Biochemist: What surface does this antibody Fv cover on its target, the Xcc1710-like domain-containing protein from Piscirickettsia?

The target sequence is MQFSRDIIEQKFFIRSFENNTFKINDQSYETSLLVSHDSLTPWQKTQLSELTEEDFKTLSALEVEVILLGTGAKQHFLPFHQQKILLMKGIGIEAMSTHAACKTYNILVAEGRKVAALLLMQ

The starting design is VH: QVQLQESGPGLVKPSQTLSLTCSFSGFSLLLELSIVGWIRQPSGKGLEWLAHIFLDGDTYYNPSLKSRLTISKDTSKNQVSLKITSVTAADTAVYFCARLTRPFLTIRSWGQGTLVTVSS VL: DIQMTQSTSSLSASVGDRVTITCRASQSVILGLNWYQQKPGKAVKLLIYWTFLLHSGVPSRFSGSGSGTDYTLTISSLQQEDFATYFCQQGRGIPLTFGQGTKLEIK

The two are predicted to dock like this:
């Protein structure tokens, strides 16, 4: 009987993003993050301009339909050549402000969609 | 950056089959990575989605046109085709090729459109 | 099917005006609302997708908002090149459906 309760996994939801602090479920984070419903990883970079081909290769290994890229306080745009490795794996990537990414992520996760958010604190 | 170019007959007689082709230019691998669809616009009227085809070959059709539509892609030629059987004057429109993305189907790129007139 | 309604078929405005174009869905489309610009003799352009995201290369005077069934496209300071017909489209469900269009005309 205890096993059925232990199988239920808690999804990661972004409760707030204020004062350069994410509150995710019961915890606070002051770094950039890569988050999905079942994974939460600190991200070492803070600016879109710092992302490399190796970063996009790492993202291409995710089992998601789309990656939300939070680019900081303002929406910045991702050139097509940076998107290509993701598109080749059937993964979309959409750049937006980090606040918009948090809001959009929560909506998509609540609907059961396979999504990840790379939330930059730029 | 991606350009889509429609090709069609211009004039088709009623009851015949209308065939349209969409060619991609500027990036040869992009068709393999793209959801491609067709949208039409009768003169002075609204836009109507007809069909689209996914990366894996899955096809979707507007139910109002049912069995009259066939969409297919040929990645070796970088082309997508649409056929409409048994055309009538109601099929007279500008036909657009479109590149779509998910998870919410969004038309990222439109072709310039090609006019098809159905007239006896 | 999800029906999209643009109740205003045409709108007159002057350069420099703030313009708002509205679109209503017959049921909630939850982010799945896009806006397009059409000019005679020109390719149709995506302006706004997922309700509020600006497409690459679109001027920042364009913005989108809305939720549930009610959506708006706003042009904050109208320019001469903005006179066109504007369509909303839902991509939430199949069939994909469009509003009837709103033609923006120079006053």

Structural biologist: It covers a patch of helices, strands and loops, with hydrophobic side chains interspersed among charged ones. Every structure and outcome here is computed, with no binding measurements involved. Numbering runs sequentially along each chain.

Biochemist: Heavy-chain Arg102 hydrogen-bonds to the backbone of target Gly90, while light-chain Tyr49 rests against target Glu94 and hydrogen-bonds to it. How would you classify heavy-chain R102S with light-chain Y49E?

Structural biologist: As strongly affinity-reducing in the prediction, with no reliable pose. Both hydrogen bonds are at risk, and the new carboxylate could repel target Glu94, but neither edit can be blamed separately.

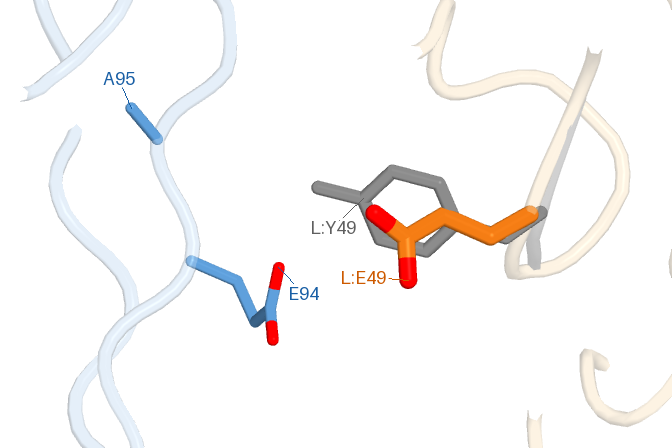
Light-chain Y49E is overlaid on the earlier pose near target Glu94 and Ala95, with the old side chain gray, the new one orange and target residues blue. Throughout, dashed lines are the polar contacts of just the one model drawn; a bond that most other predictions lack is treated as absent in the text.

Biochemist: Heavy-chain Leu33, in CDR-H1, lies against target Leu87 and Met88. Is L33N tolerated?

Structural biologist: Yes, and predicted affinity even improves, so this becomes the working design. Asparagine only grazes target Gly90. A polar amide may suit that loop's backbone, though so faint a contact explains little.

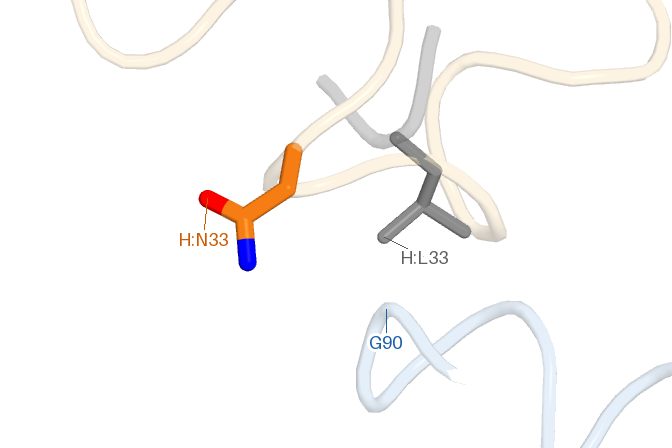
Heavy-chain L33N is shown near target Gly90, with the old binder overlaid on the new pose.

Biochemist: Light-chain Trp50, in CDR-L2, contacts target Leu68, Glu94 and Thr104. Does W50F bring stronger binding?

Structural biologist: No, predicted binding weakens sharply, and the binder's placement becomes uncertain. Phenylalanine is probably too small to span the strand and helix residues that the indole bridges.

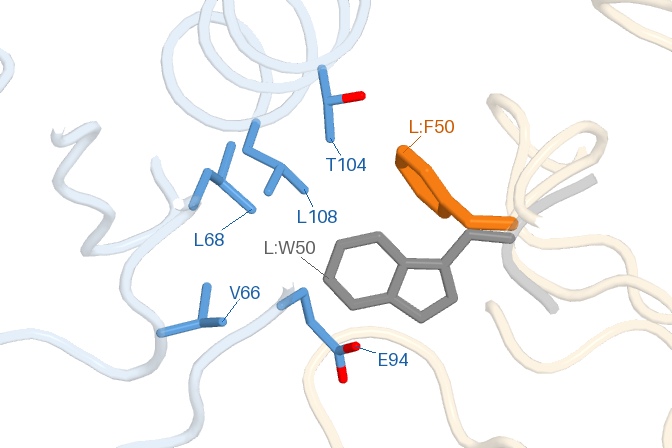
Light-chain W50F is shown among target Val66, Leu68, Glu94, Thr104 and Leu108.

Biochemist: Light-chain Arg92, in CDR-L3, forms a salt bridge with target Glu111. Is R92Y an upgrade or a downgrade?

Structural biologist: Neither; it is a predicted sideways move, and arginine stays. Tyrosine hardly reaches target Glu111, which suggests that this salt bridge adds little overall.

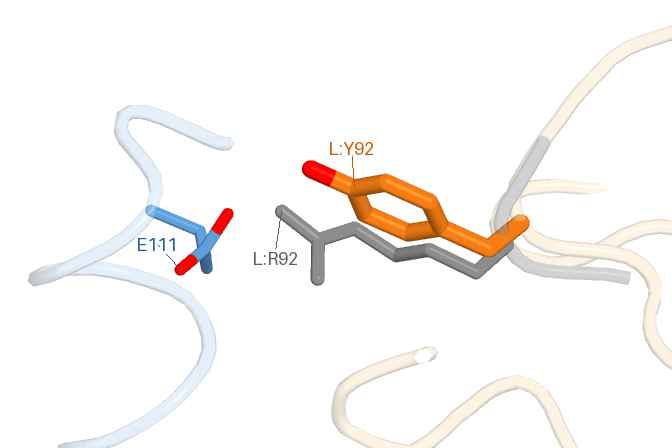
Light-chain R92Y is shown beside target Glu111.

Biochemist: Heavy-chain Leu30 has no stable contact in the working design, and heavy-chain Arg108, in CDR-H3, forms a salt bridge with target Glu94. Do L30I and R108G together improve affinity?

Structural biologist: No, computed affinity drops steeply, and no dependable pose emerges. Glycine removes the charge pairing and may loosen the loop, although the isoleucine could contribute too.

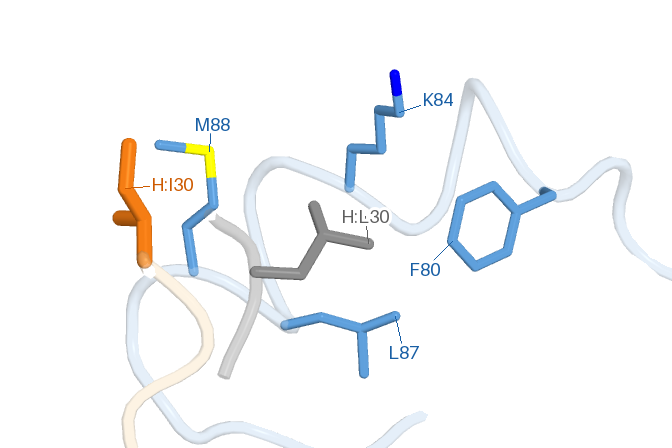
Heavy-chain L30I is overlaid on the earlier pose near target Phe80, Lys84, Leu87 and Met88.

Biochemist: Heavy-chain Pro103, in CDR-H3, sits against target Val66 and Arg113, with a backbone hydrogen bond to the latter. Is P103E enhancing, reducing or neutral?

Structural biologist: It is predicted to reduce affinity greatly. Glutamate keeps only the contact with target Val66. Proline's ring probably shapes the loop, and an acid may be unwelcome near target Glu65.

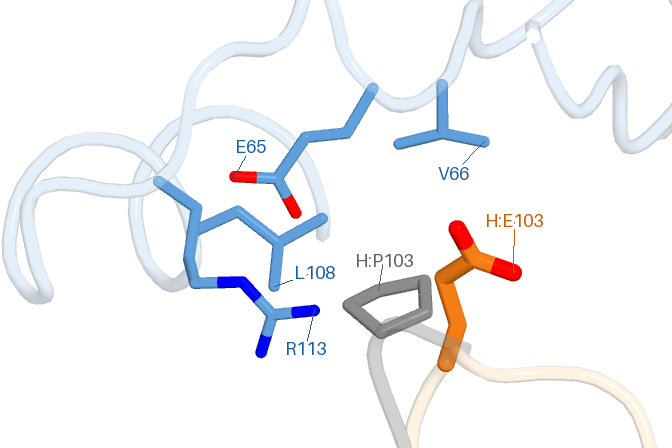
Heavy-chain P103E is shown with target Glu65, Val66, Leu108 and Arg113.

Biochemist: Heavy-chain Leu29 makes no consistent target contact, while light-chain Arg92 pairs with target Glu111. Are L29F and R92H tolerated together?

Structural biologist: No, much of the predicted affinity is lost. Phenylalanine finds no lasting partner and histidine only brushes target Glu111, though light-chain Leu31 gains contact with target Thr104. Since R92Y is neutral, the lost salt bridge seems an insufficient explanation, and the contacts leave the cause open.

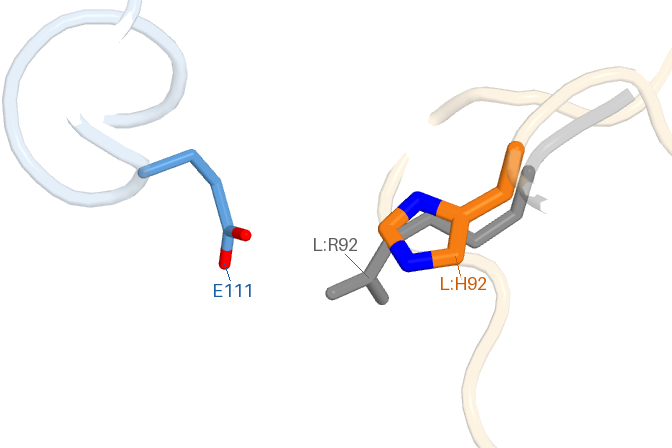
Light-chain R92H is shown beside target Glu111.

Biochemist: Light-chain Leu31, in CDR-L1, leans on target Ile107. Does L31D strengthen binding?

Structural biologist: No, modelled binding is far weaker, with no trustworthy pose. Putting a carboxylate against this hydrophobic helix residue probably costs both packing and hydration.

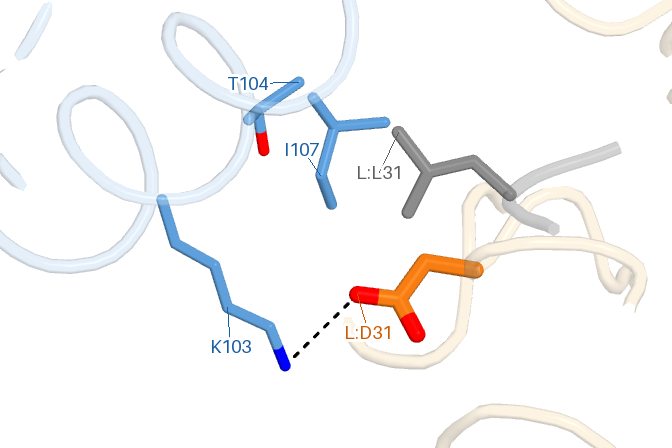
Light-chain L31D is shown near target Lys103, Thr104 and Ile107.

Biochemist: Its neighbor, light-chain Ile30, touches target Glu111. Is I30N a step up or down?

Structural biologist: Neither, by prediction, so isoleucine stays. Asparagine makes only glancing contact with target Glu111, suggesting that little depends on the packing here.

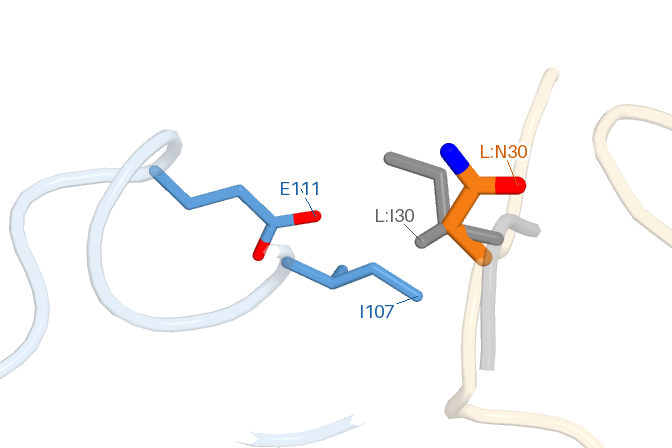
Light-chain I30N is shown near target Ile107 and Glu111.

Biochemist: Heavy-chain Leu31, in CDR-H1, just skims target Leu87. Does L31Y improve affinity?

Structural biologist: Yes, predicted affinity improves, and L31Y joins L33N in the working design. Tyrosine settles against target Met88, its larger ring probably reaching helix surface that leucine leaves uncovered.

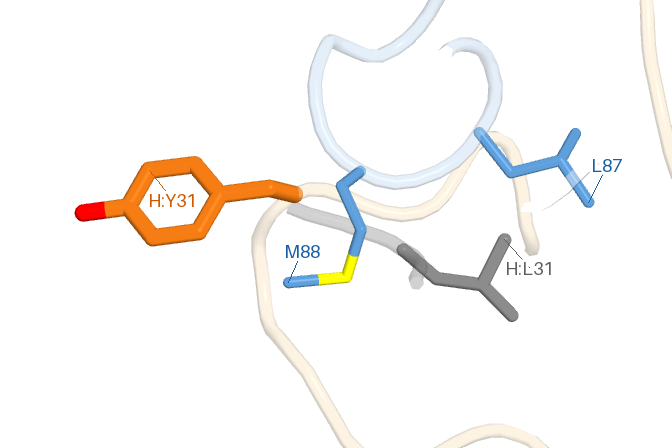
Heavy-chain L31Y is shown beside target Leu87 and Met88.

Biochemist: Target Glu94 takes a salt bridge from heavy-chain Arg108 and a hydrogen bond from light-chain Tyr49, a framework residue. How do you classify R108M with Y49F?

Structural biologist: As affinity-reducing in the model. Phenylalanine still rests on target Glu94, but methionine has no stable contact. Heavy-chain Asn33 gains contact with target Leu87, and light-chain Leu54 loses target Phe77. The carboxylate probably misses its polar partners, though their separate contributions are unresolved.

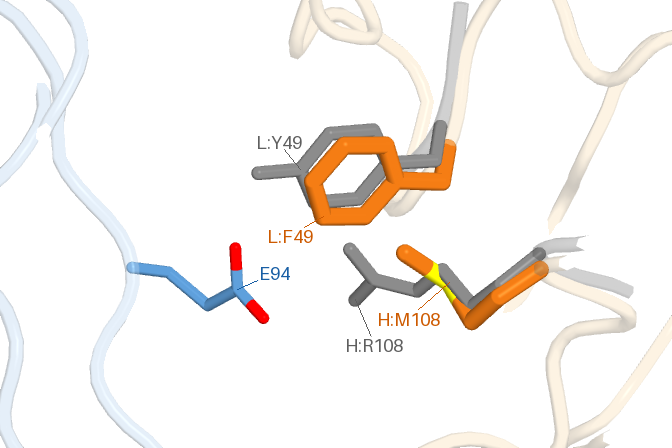
Light-chain Y49F and heavy-chain R108M are shown around target Glu94.

Biochemist: Light-chain Leu31 still lies against target Ile107. Is L31S tolerated?

Structural biologist: No, computed affinity falls a long way, and the pose is unsettled. Serine is uncharged, so the loss of hydrophobic bulk is the likely problem it shares with aspartate.

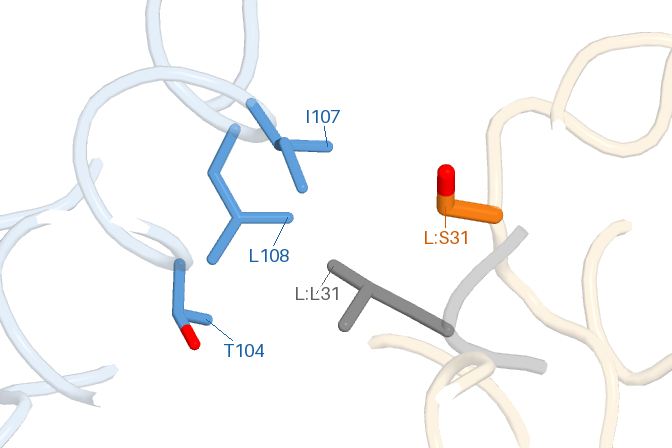
Light-chain L31S is shown near target Thr104, Ile107 and Leu108.

Biochemist: Heavy-chain Asn33 now nestles against target Gly90. Does N33T give stronger binding?

Structural biologist: No, predicted binding weakens greatly. Threonine touches target Leu87, Gly90 and Ile91, while light-chain Phe52 loses target Ala100. Touching more residues need not help, and the branched side chain may suit this loop less well than an amide.

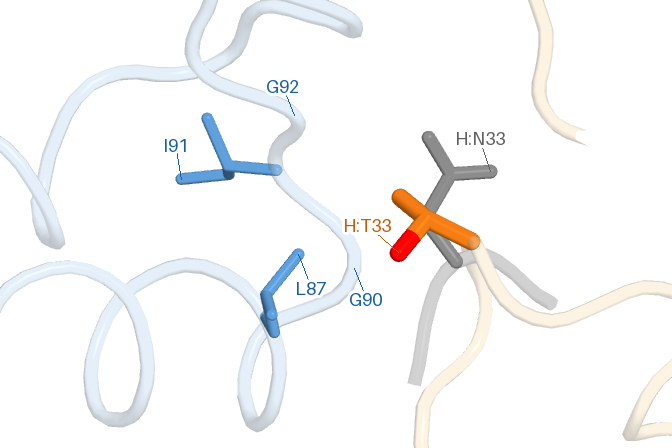
Heavy-chain N33T is shown with target Leu87, Gly90, Ile91 and Gly92.

Biochemist: Heavy-chain Tyr31 rests on target Met88. Is Y31E an upgrade or a downgrade?

Structural biologist: A large predicted downgrade. Glutamate contacts target Leu87 and Met88, but its charge is probably a poor match for those nonpolar side chains. Meanwhile, light-chain Ile30 gains contact with target Glu111, and light-chain Phe52 loses target Ala100.

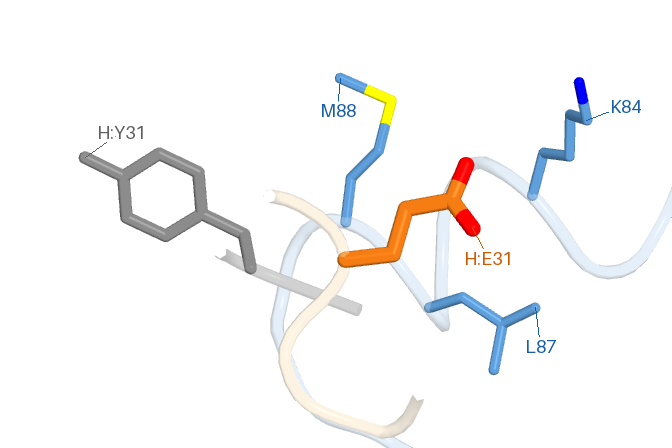
Heavy-chain Y31E is shown near target Lys84, Leu87 and Met88.

Biochemist: With heavy-chain Asn33 against target Gly90, does the reversion N33L improve affinity?

Structural biologist: No, expected affinity drops sharply, although leucine contacts target Leu87 and Gly90. Asparagine outperforms both leucine and threonine, plausibly because its amide better complements the target's backbone.

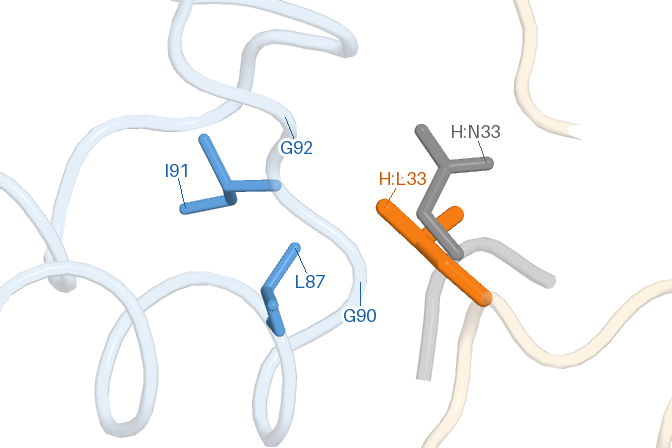
Heavy-chain N33L is shown with target Leu87, Gly90, Ile91 and Gly92.

Biochemist: Light-chain Leu31 contacts target Ile107, and light-chain Phe52, in CDR-L2, contacts target Ala100. In which class does L31N with F52V fall?

Structural biologist: Strongly affinity-reducing by prediction, with no well-defined pose. That fits the other polar replacements of light-chain Leu31, so it cannot tell us what losing the aromatic ring costs.

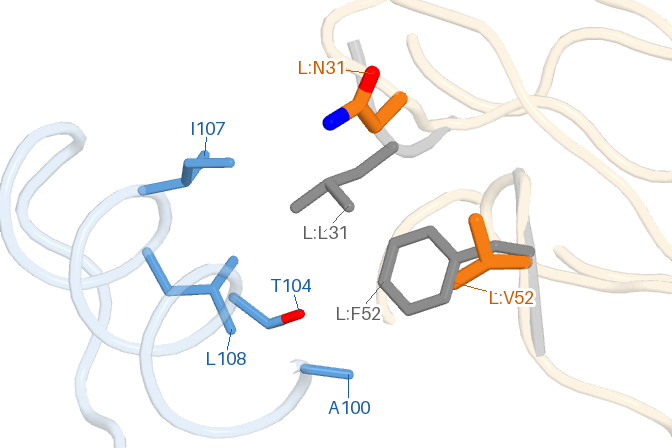
Light-chain L31N and F52V are overlaid on the earlier pose near target Ala100, Thr104, Ile107 and Leu108.

Biochemist: Heavy-chain Glu32, in CDR-H1, grazes target Leu87, and light-chain Ile30 now lightly touches target Ile107. Are E32K and I30V tolerated together?

Structural biologist: Yes, and predicted affinity even rises, so both enter the working design. The lysine's backbone hydrogen-bonds to that of target Leu87, and it lies against target Lys89 and Gly90. Valine only brushes target Ile107 and Glu111. A closer fit of CDR-H1 may explain the gain, but neither edit is tested alone.

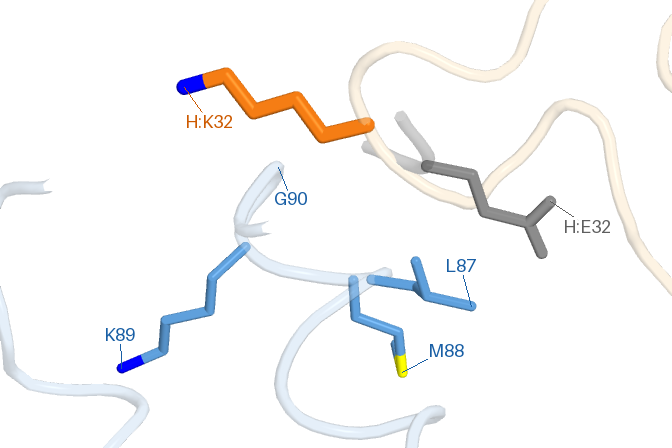
Heavy-chain E32K is shown with target Leu87, Met88, Lys89 and Gly90.

Biochemist: Which design comes out best overall?

Structural biologist: The one carrying heavy-chain L31Y, E32K and L33N with light-chain I30V. It is predicted to bind far better than the start, with a confidently modelled interface.

Its sequence is VH: QVQLQESGPGLVKPSQTLSLTCSFSGFSLLYKNSIVGWIRQPSGKGLEWLAHIFLDGDTYYNPSLKSRLTISKDTSKNQVSLKITSVTAADTAVYFCARLTRPFLTIRSWGQGTLVTVSS VL: DIQMTQSTSSLSASVGDRVTITCRASQSVVLGLNWYQQKPGKAVKLLIYWTFLLHSGVPSRFSGSGSGTDYTLTISSLQQEDFATYFCQQGRGIPLTFGQGTKLEIK

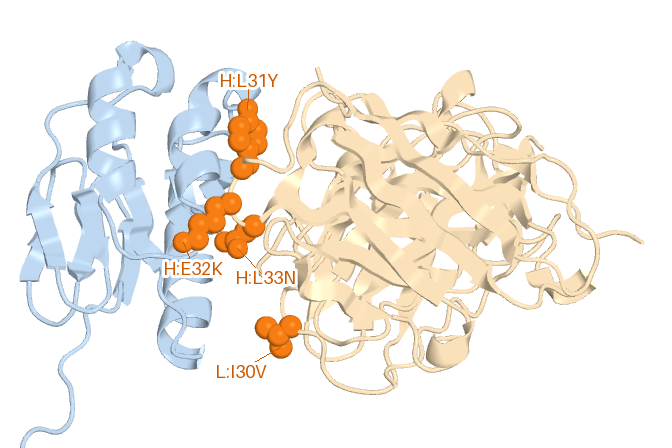
The final complex is shown with the target pale blue, the binder pale orange and side chains that differ from the start as orange spheres.

Biochemist: What does this target want from a binder?

Structural biologist: In CDR-H1, the predictions favor aromatic heavy-chain Tyr31 against target Lys84, Leu87 and Met88, and the amide of heavy-chain Asn33, which hydrogen-bonds to the backbone of target Gly90 in the final model. Heavy-chain Lys32 fits between them, with support only from a paired edit.

They also favor a large aromatic, light-chain Trp50, across target Leu68, Glu94 and Thr104, hydrophobic light-chain Leu31 on target Ile107, and proline over glutamate at heavy-chain position 103. Paired edits suggest keeping heavy-chain Arg108 and light-chain Tyr49 as polar partners of target Glu94. Light-chain positions 30 and 92, near target Glu111, allow some variation.

The predictions argue against small polar residues at light-chain position 31, a smaller ring at light-chain position 50, an acid at heavy-chain position 31, and leucine or threonine at heavy-chain position 33.